Side-chain swaps in a nanobody directed at a phage head-tail adapter protein

The target was a phage head-tail adapter protein from Loktanella sp. 3ANDIMAR09, or possibly one domain of it. Its site combined a patch of beta strands with neighbouring loops.

Target sequence: MLSEEIAFYPLTGNTPDAARQKTTLRAVVRIGTGDNSSVTGGTSRGWGTRLSAGKGQAHVRRSGQVIPDFRKHDKVRLVDRVGQPFFEILTVHDGPSERIVLELGAT

Starting binder, a nanobody of 119 residues: QVQLVESGGGLVQPGGSLRLSCAASGSSVSLDLMGWYRQAPGEQRESVASMTVKGTTLYADSVKGRFTISRDNAKNTVALQMNSLKPEDTAVYYCHAFRDTEDGYWQYWGQGTQVTVSS

The two are predicted to dock like this:
Amino acid sequence: MLSEEIAFYPLTGNTPDAARQKTTLRAVVRIGTGDNSSVTGGTSRGWGTRLSAGKGQAHVRRSGQVIPDFRKHDKVRLVDRVGQPFFEILTVHDGPSERIVLELGAT
Amino acid sequence: QVQLVESGGGLVQPGGSLRLSCAASGSSVSLDLMGWYRQAPGEQRESVASMTVKGTTLYADSVKGRFTISRDNAKNTVALQMNSLKPEDTAVYYCHAFRDTEDGYWQYWGQGTQVTVSS
């Protein structure tokens, strides 16, 4: 499972949130391709269900890095991908597990 | 305010070439990344090529070896040389840029230019 760098943009009302800092962190990210086939190979099925086009998930490990305060409507940028696309955080799953899961939507 | 203006789209036969150009007008600010996305009807917009202000380039696998991105930082322009065009390259091509500063970040999109590769 390969992690990648993401840039995190904390926002309030679509403007930068002065109380929280922009930062970078590592996450395992999967982005939907719009392919509705039930078979995508073995790798993508190990980490969740098939994603719709323009949707994604980022899995953030708590250990080994400082975890910012993720909130709905904040944005992330996928630094290592072509175009360095921006995604909006739609949902934050911050339970007792080792990982935080961010549901992402294309912007 | 930054505005992105594309040019160079059109109709071309398979195997042909087109050169897209994009200029950022209205400011001399440095753009941290400039690049190109494309969108075919009914499809999600996908990134094709990008280039940072420091010259780092990335290409979608489907265009590697055929497309070349270049950038003039002083003029805030980016170009996409598209060679060996295929019918699957048919799409609206959008210029994209972003600027990331201590005070915020900004994304800019052009209006798009149609590229049609007709067999």

Residues are numbered sequentially along each chain, not by an antibody scheme. The target's strands presented Tyr9, Lys75, Arg77 and Phe86, with Lys22 on a nearby loop, and the binder's CDR3 loop covered this patch. The target's loop from Arg81 to Gln84 met CDR1, CDR2 and the framework, where the binder's Tyr37, Ser47 and Ser50 hydrogen-bonded to its backbone.

All structures and outcomes here came from computation, not from an assay. Each design swapped residues in the baseline, the best binder up to that point.

The first design made Phe98→Tyr and Asp100→Trp in CDR3. Phe98 had rested on the target's Arg77, Gln84 and Phe86, while Asp100 formed salt bridges to the target's Lys22 and Arg77 and a hydrogen bond to its Tyr9. With these swaps, the binder was predicted to grip far more loosely than the baseline. No reliable pose emerged. Replacing an acid between positive charges with a bulky neutral ring was a likely cause, though Tyr98 may have contributed.

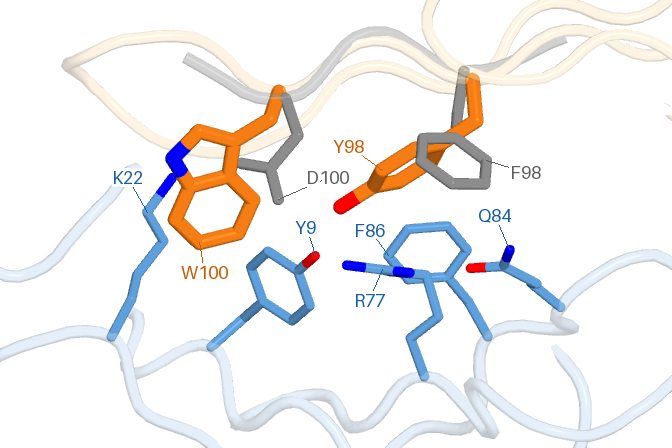
Asp100→Trp and Phe98→Tyr overlaid on the baseline pose by target Tyr9, Lys22, Arg77 and Phe86, with old side chains gray, new ones orange and target residues blue. Here and below, any dashes link polar atoms that lie close in one sampled model; the text follows the consensus of the predictions, so the two can differ.

The second design combined Leu31→Phe and Leu33→Asn in CDR1 with Phe98→Ile. Leu31 had no lasting contact, Leu33 lay against the target's Gly83 and Gln84, and Phe98 against its Arg77, Gln84 and Phe86. The modelled interface bound better, and this became the baseline. Ile98 kept the same partners, suggesting that an aliphatic group could replace the ring. Phe31 made no steady contact, Asn33 touched only the target's Gln84, and the binder's Ser47 lost its bond to target Gly83. The contacts did not explain the gain.

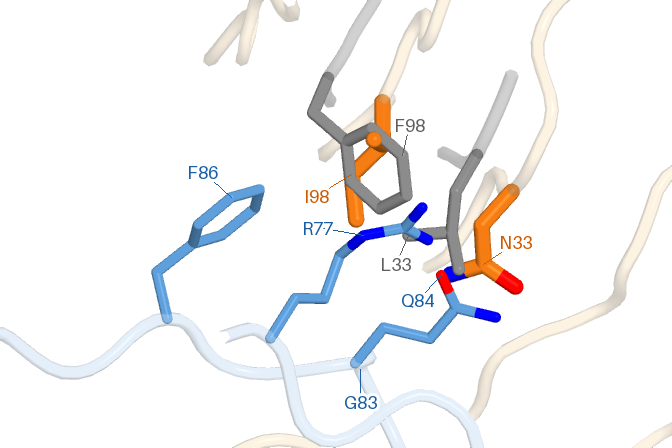
Phe98→Ile and Leu33→Asn beside target Arg77, Gly83, Gln84 and Phe86.

Next came Ser50→Thr in CDR2 and Ile98→Gln. Ser50 had hydrogen-bonded to the backbone of target Gly83, and Ile98 sat against target Arg77, Gln84 and Phe86. The binder bearing both was predicted to underperform the baseline badly. Thr50 kept its bond and Gln98 gained one to target Arg77, but the pose moved, pulling the binder's Tyr37 off target Gly83 and its Ser47 off the backbone of target Val82. New hydrogen bonds apparently could not repay that disruption, which either swap might have caused.

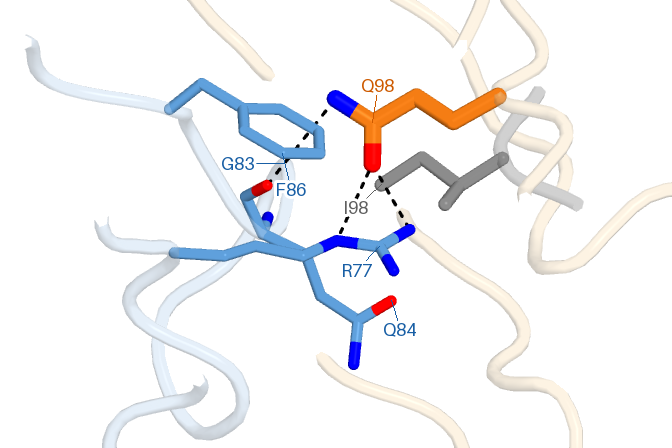
Ile98→Gln among target Arg77, Gly83, Gln84 and Phe86.

The fourth design paired Asn33→Leu with Thr56→Arg in CDR2. Asn33 had touched target Gln84, while Thr56 had no regular partner. The complex was predicted to form more readily, and both swaps were kept. Arg56 made a salt bridge to target Asp80, Leu33 again covered target Gly83 and Gln84, and the binder's Ser47 recovered its bond to Gly83, although Ile98 left Gln84. The added charge pair and restored packing could each have helped.

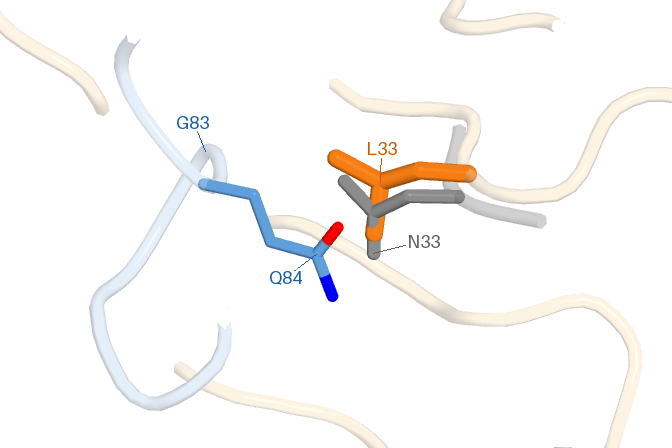
Asn33→Leu next to target Gly83 and Gln84.

The fifth design made Val29→Phe in CDR1, with Asp103→Tyr and Gln107→Glu in CDR3. Val29 had no stable contact, Asp103 grazed target Pro16, and Gln107 leaned on target Phe86. The computed consequence for complex formation was no real difference, so the baseline stood. Each new residue behaved like its predecessor. Glutamate, close to glutamine in shape, presumably offered Phe86 a similar surface.

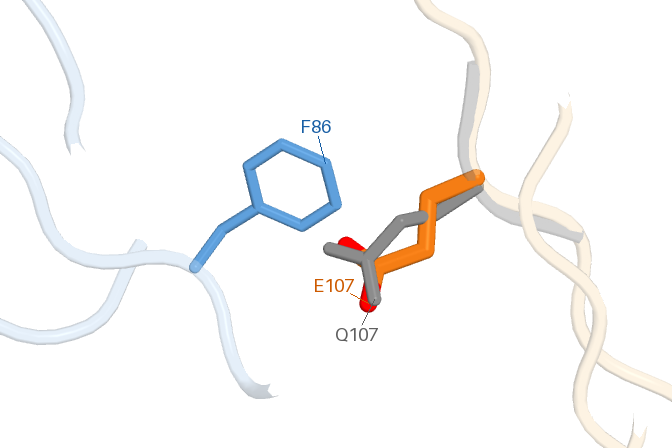
Gln107→Glu beside target Phe86, with the old binder overlaid on the new pose.

The sixth design joined Leu58→Tyr in CDR2 to Asp103→Tyr. Leu58 had nestled against target Arg81 and Val82, and Asp103 only brushed target Pro16. What the pair did to predicted binding was weaken it greatly. Tyr58 hydrogen-bonded to the backbone of target Val79 and touched Asp80 and Val82, but gave up Arg81. Since Tyr103 had appeared in a neutral design, suspicion fell on Tyr58, whose long, flat ring may fit this loop less well than a branched chain.

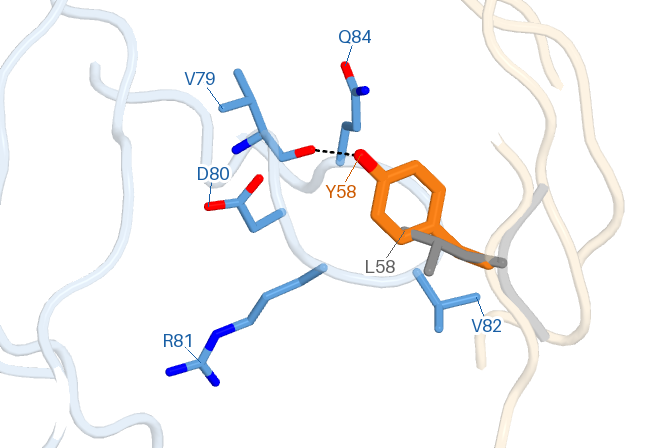
Leu58→Tyr against the target loop from Val79 to Gln84.

Leu58→Tyr was then paired with Thr101→Glu in CDR3. Leu58 had contacted target Arg81 and Val82, and the backbone of Thr101 bonded to target Lys22. This binder was expected to hold the target much more loosely. Glu101 preserved the backbone bond, while Tyr58 again traded target Arg81 for Val79 and Asp80, making it the likelier cause.

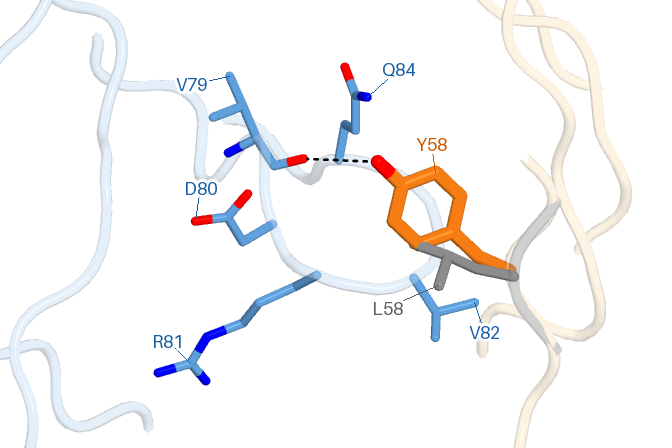
Leu58→Tyr near target Val79, Asp80, Arg81 and Val82, with the old binder overlaid on the new pose.

The eighth design again removed the leucine beside target Arg81 and Val82 through Leu58→Tyr, and added Glu102→Arg in CDR3, where the glutamate had skimmed target Lys22. The interface was predicted to bind far worse. The model could not place the binder with confidence. A positive charge near that lysine may have compounded a poor fit at position 58.

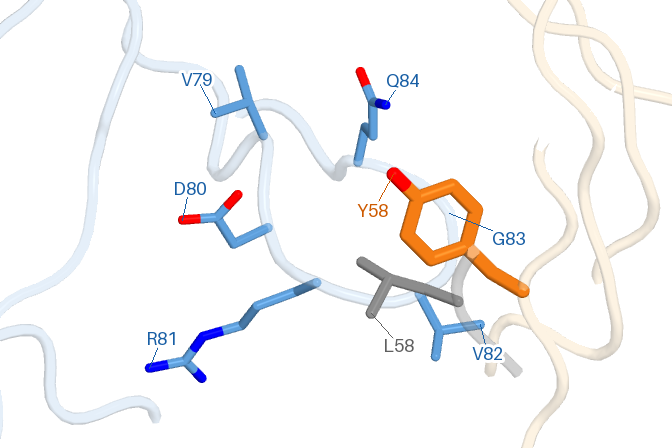
Leu58→Tyr with target Val79, Asp80, Arg81 and Val82.

The ninth design made Tyr59→Met in CDR2 and Gly104→Leu in CDR3. Tyr59 had marginal contact with target Val82, as did Gly104 with target Pro16 and Lys22. In the prediction, this binder underperformed the baseline. Leu104 pressed against Pro16, but the pose shifted, separating the binder's Leu58 from target Arg81 and breaking the bond from Ser47 to target Gly83. Bulk in place of glycine may have displaced the binder, though Met59 could also have disturbed CDR2.

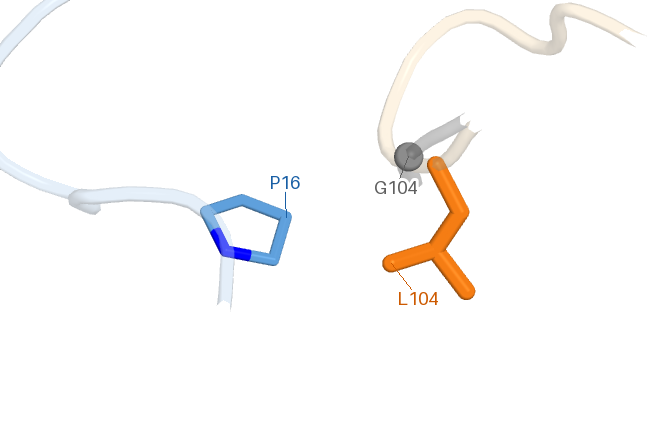
Gly104→Leu beside target Pro16.

The tenth design combined Thr52→His in CDR2 with Ile98→Phe. Thr52 had just reached target Gln84, and Ile98 lay on target Arg77 and Phe86. The complex was predicted to form far less readily, and no dependable pose was found. Phe98 had been accommodated in the starting binder, so crowding by His52 was a reasonable but unproven explanation.

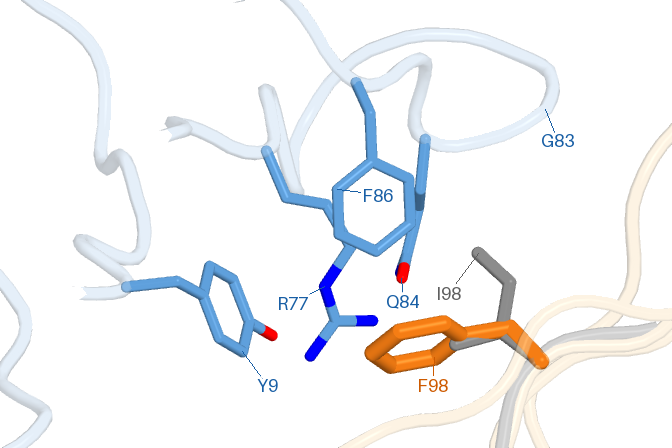
Ile98→Phe overlaid on the baseline pose by target Tyr9, Arg77, Gln84 and Phe86.

Leu58→Val and Asp100→Ala followed, shortening the side chain against target Arg81 and Val82 and the one bonded to target Tyr9, Lys22 and Arg77. The computed consequence was a large loss, with the binder's placement uncertain. Alanine could make none of the aspartate's polar bonds, and valine may have been too short to fill the leucine's place.

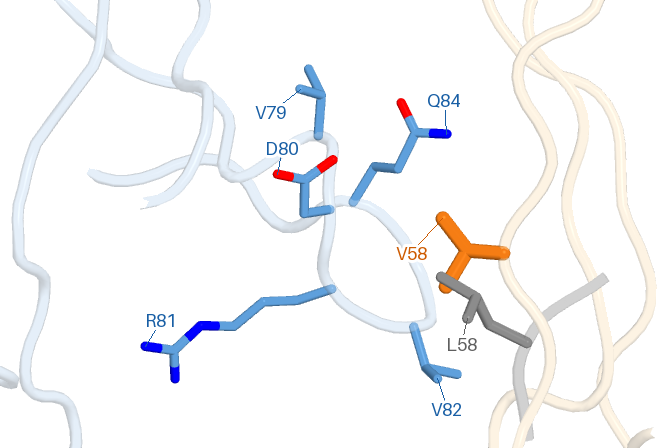
Leu58→Val near target Asp80, Arg81 and Val82.

The twelfth design made Ser50→Ala and Asp100→Ile. Ser50 had bonded to the backbone of target Gly83, and Asp100 to target Tyr9, Lys22 and Arg77. Together the swaps sharply weakened predicted binding and left no trustworthy pose. Both replaced hydrogen-bonding groups with hydrocarbon, probably leaving polar target atoms without partners.

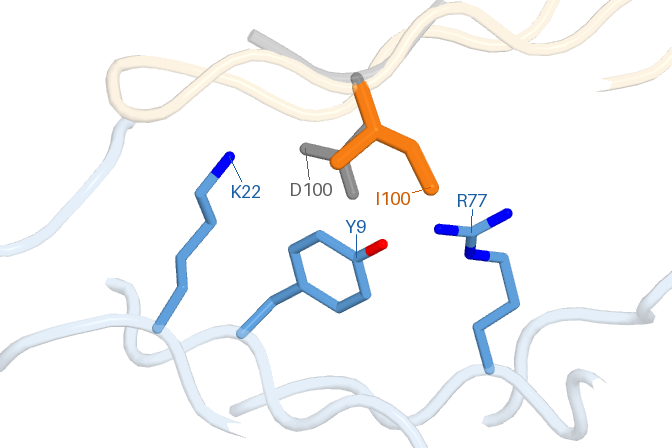
Asp100→Ile overlaid on the baseline pose by target Tyr9, Lys22 and Arg77.

The thirteenth design paired Tyr59→Leu, at the fringe of target Val82, with Asp100→Arg, at the residue bridging target Lys22 and Arg77. The binder was predicted to grip far more loosely, and its position was unresolved. Arginine would be expected to repel both basic residues, although Leu59 was not tested separately.

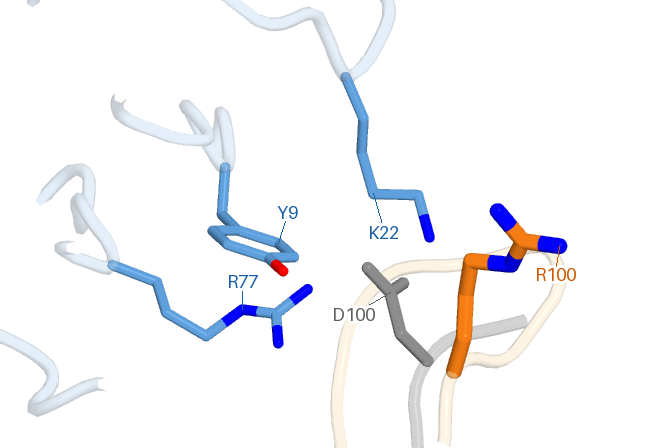
Asp100→Arg overlaid on the baseline pose by target Tyr9, Lys22 and Arg77.

The fourteenth design combined Leu58→Tyr with Gln107→Glu, changing residues that rested on target Arg81 and Val82 and on target Phe86, respectively. The modelled interface bound much worse and had no well-defined arrangement. Glu107 had been tolerated earlier, whereas Tyr58 had now fared badly with several different partners, strengthening the case against it.

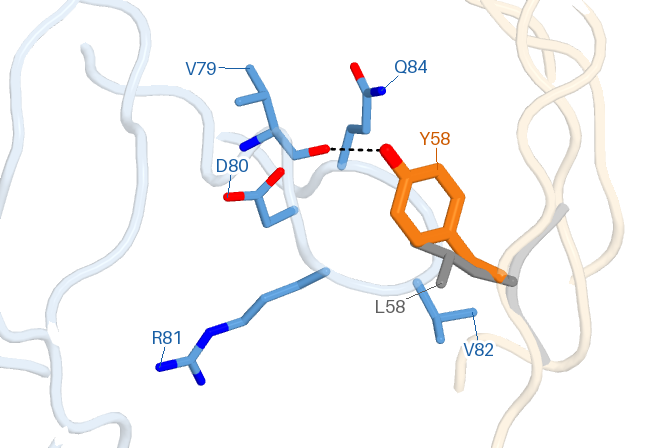
Leu58→Tyr alongside target Val79, Asp80, Arg81 and Val82.

The fifteenth design made Val29→Phe and, in CDR3, Arg99→Lys. Neither old residue had a persistent contact with the target. The binder bearing both was predicted to outperform the baseline and replaced it. The new side chains also made no steady contact, but the binder's Asp103 settled onto target Pro16 and the backbone of Gly104 bonded to target Lys22. Asp100 stopped packing against target Tyr9 while keeping the hydrogen bond. Lys99 may have let CDR3 seat differently, though a role for Phe29 could not be excluded.

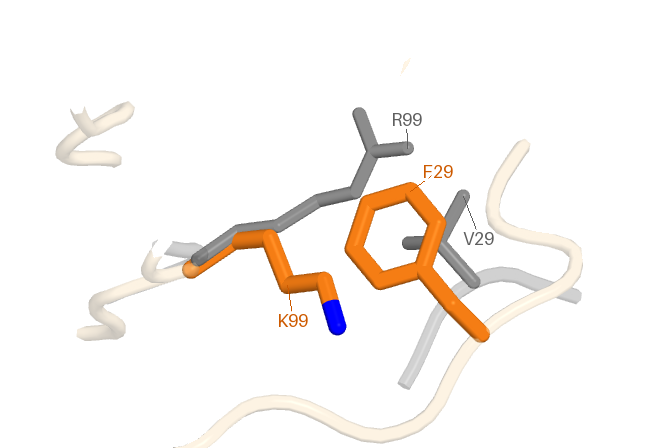
Val29→Phe and Arg99→Lys, with no target residue near enough to be drawn.

The sixteenth design made Asp100→Gly and Gly104→Phe. Asp100 had engaged target Tyr9, Lys22 and Arg77, and Gly104 bonded through its backbone to Lys22. The complex was expected to form much less readily, and no convincing pose resulted. Losing the acid and adding a bulky ring nearby could each have unseated CDR3.

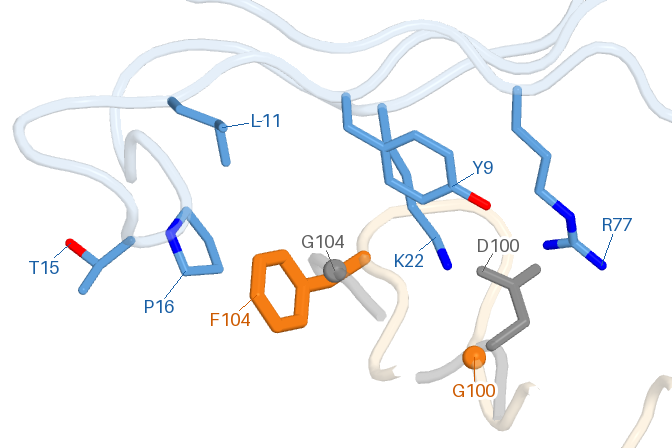
Gly104→Phe and Asp100→Gly overlaid on the baseline pose by target Tyr9, Pro16, Lys22 and Arg77.

The seventeenth design paired Glu102→Pro with Asp103→Tyr. Glu102 had lightly touched target Lys22, and Asp103 rested on target Pro16. The predicted consequence was essentially no difference, and the baseline was retained. Pro102 and Tyr103 kept those contacts, suggesting that neither acid was needed for its charge.

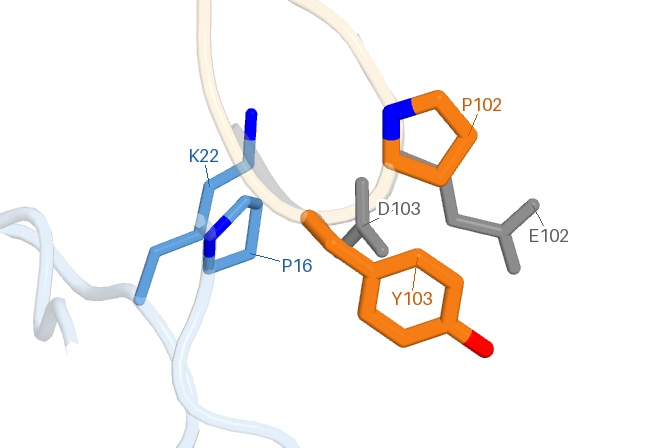
Asp103→Tyr and Glu102→Pro beside target Pro16 and Lys22.

The eighteenth design made Leu58→Pro and, in CDR3, Tyr105→Ile. Leu58 had lain against target Arg81 and Val82, while Tyr105 touched target Tyr9 and Phe86 and hydrogen-bonded to its Lys75. The swaps greatly weakened computed binding. Pro58 retained only Val82. Ile105 kept both aromatic neighbours and reached target Arg77, but had no hydroxyl for Lys75. The binder's Asp103 and Gly104 also lost their hold on target Pro16 and Lys22, so both regions probably suffered.

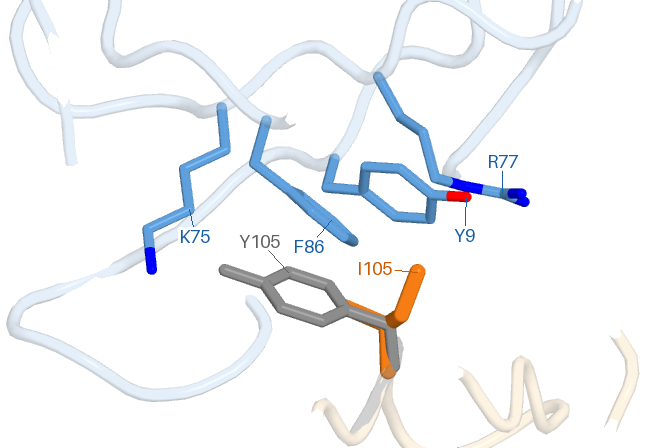
Tyr105→Ile among target Tyr9, Lys75, Arg77 and Phe86.

The nineteenth design combined Leu33→Asp, Ile98→Gln and Asp103→Glu. The old residues had contacted target Gly83 and Gln84, Arg77 and Phe86, and Pro16, respectively. The binder was predicted to grip far more loosely, with no credible pose. Putting polar groups at the nonpolar contacts of positions 33 and 98 seemed more likely to blame than lengthening the acid at 103.

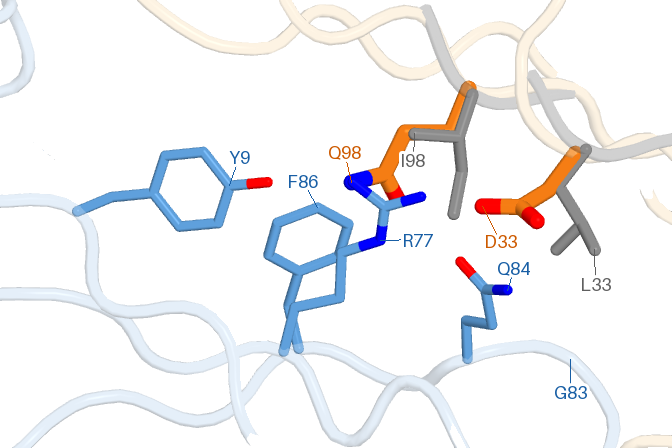
Ile98→Gln and Leu33→Asp overlaid on the baseline pose by target Arg77, Gly83, Gln84 and Phe86.

The fifteenth design was therefore the best overall. It carried Val29→Phe, Leu31→Phe, Thr56→Arg, Phe98→Ile and Arg99→Lys, had a confidently modelled interface, and was predicted to bind far better than the starting nanobody.

Final sequence: QVQLVESGGGLVQPGGSLRLSCAASGSSFSFDLMGWYRQAPGEQRESVASMTVKGRTLYADSVKGRFTISRDNAKNTVALQMNSLKPEDTAVYYCHAIKDTEDGYWQYWGQGTQVTVSS

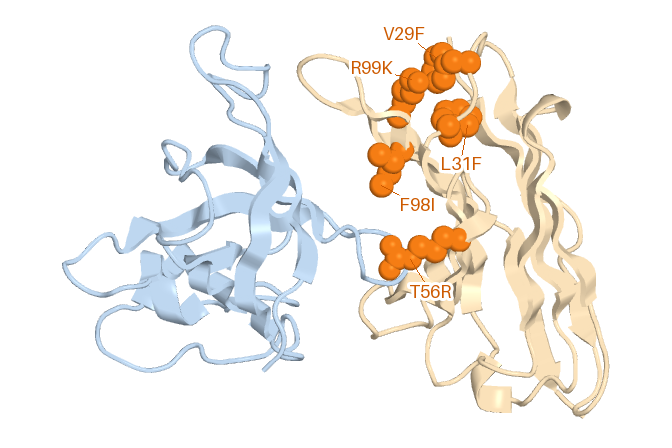
The whole final complex, with the target pale blue, the binder pale orange and side chains that differ from the start as orange spheres.

Although swaps were never tested singly, recurring patterns showed what this target wanted. At its strand patch, the predictions favored Asp100 on the binder, paired with target Lys22, Arg77 and Tyr9; every design that replaced it suffered a large loss. They also favored a hydrophobic residue at binder position 98, isoleucine in the best design, and Tyr105 reaching target Phe86 and Lys75.

Along the target's loop, the predictions favored the binder's Leu58 against Arg81 and Val82, Leu33 against Gly83 and Gln84, Arg56 opposite Asp80, and the backbone bonds made by Tyr37, Ser47 and Ser50. Binder positions 102, 103 and 107 tolerated the right substitutions without gain, while Phe29, Phe31 and Lys99 accompanied gains without steady contacts. The predictions argued against losing the acid at binder position 100 and against tyrosine at 58 and, less firmly, against glutamine at 98 or bulk in place of Gly104.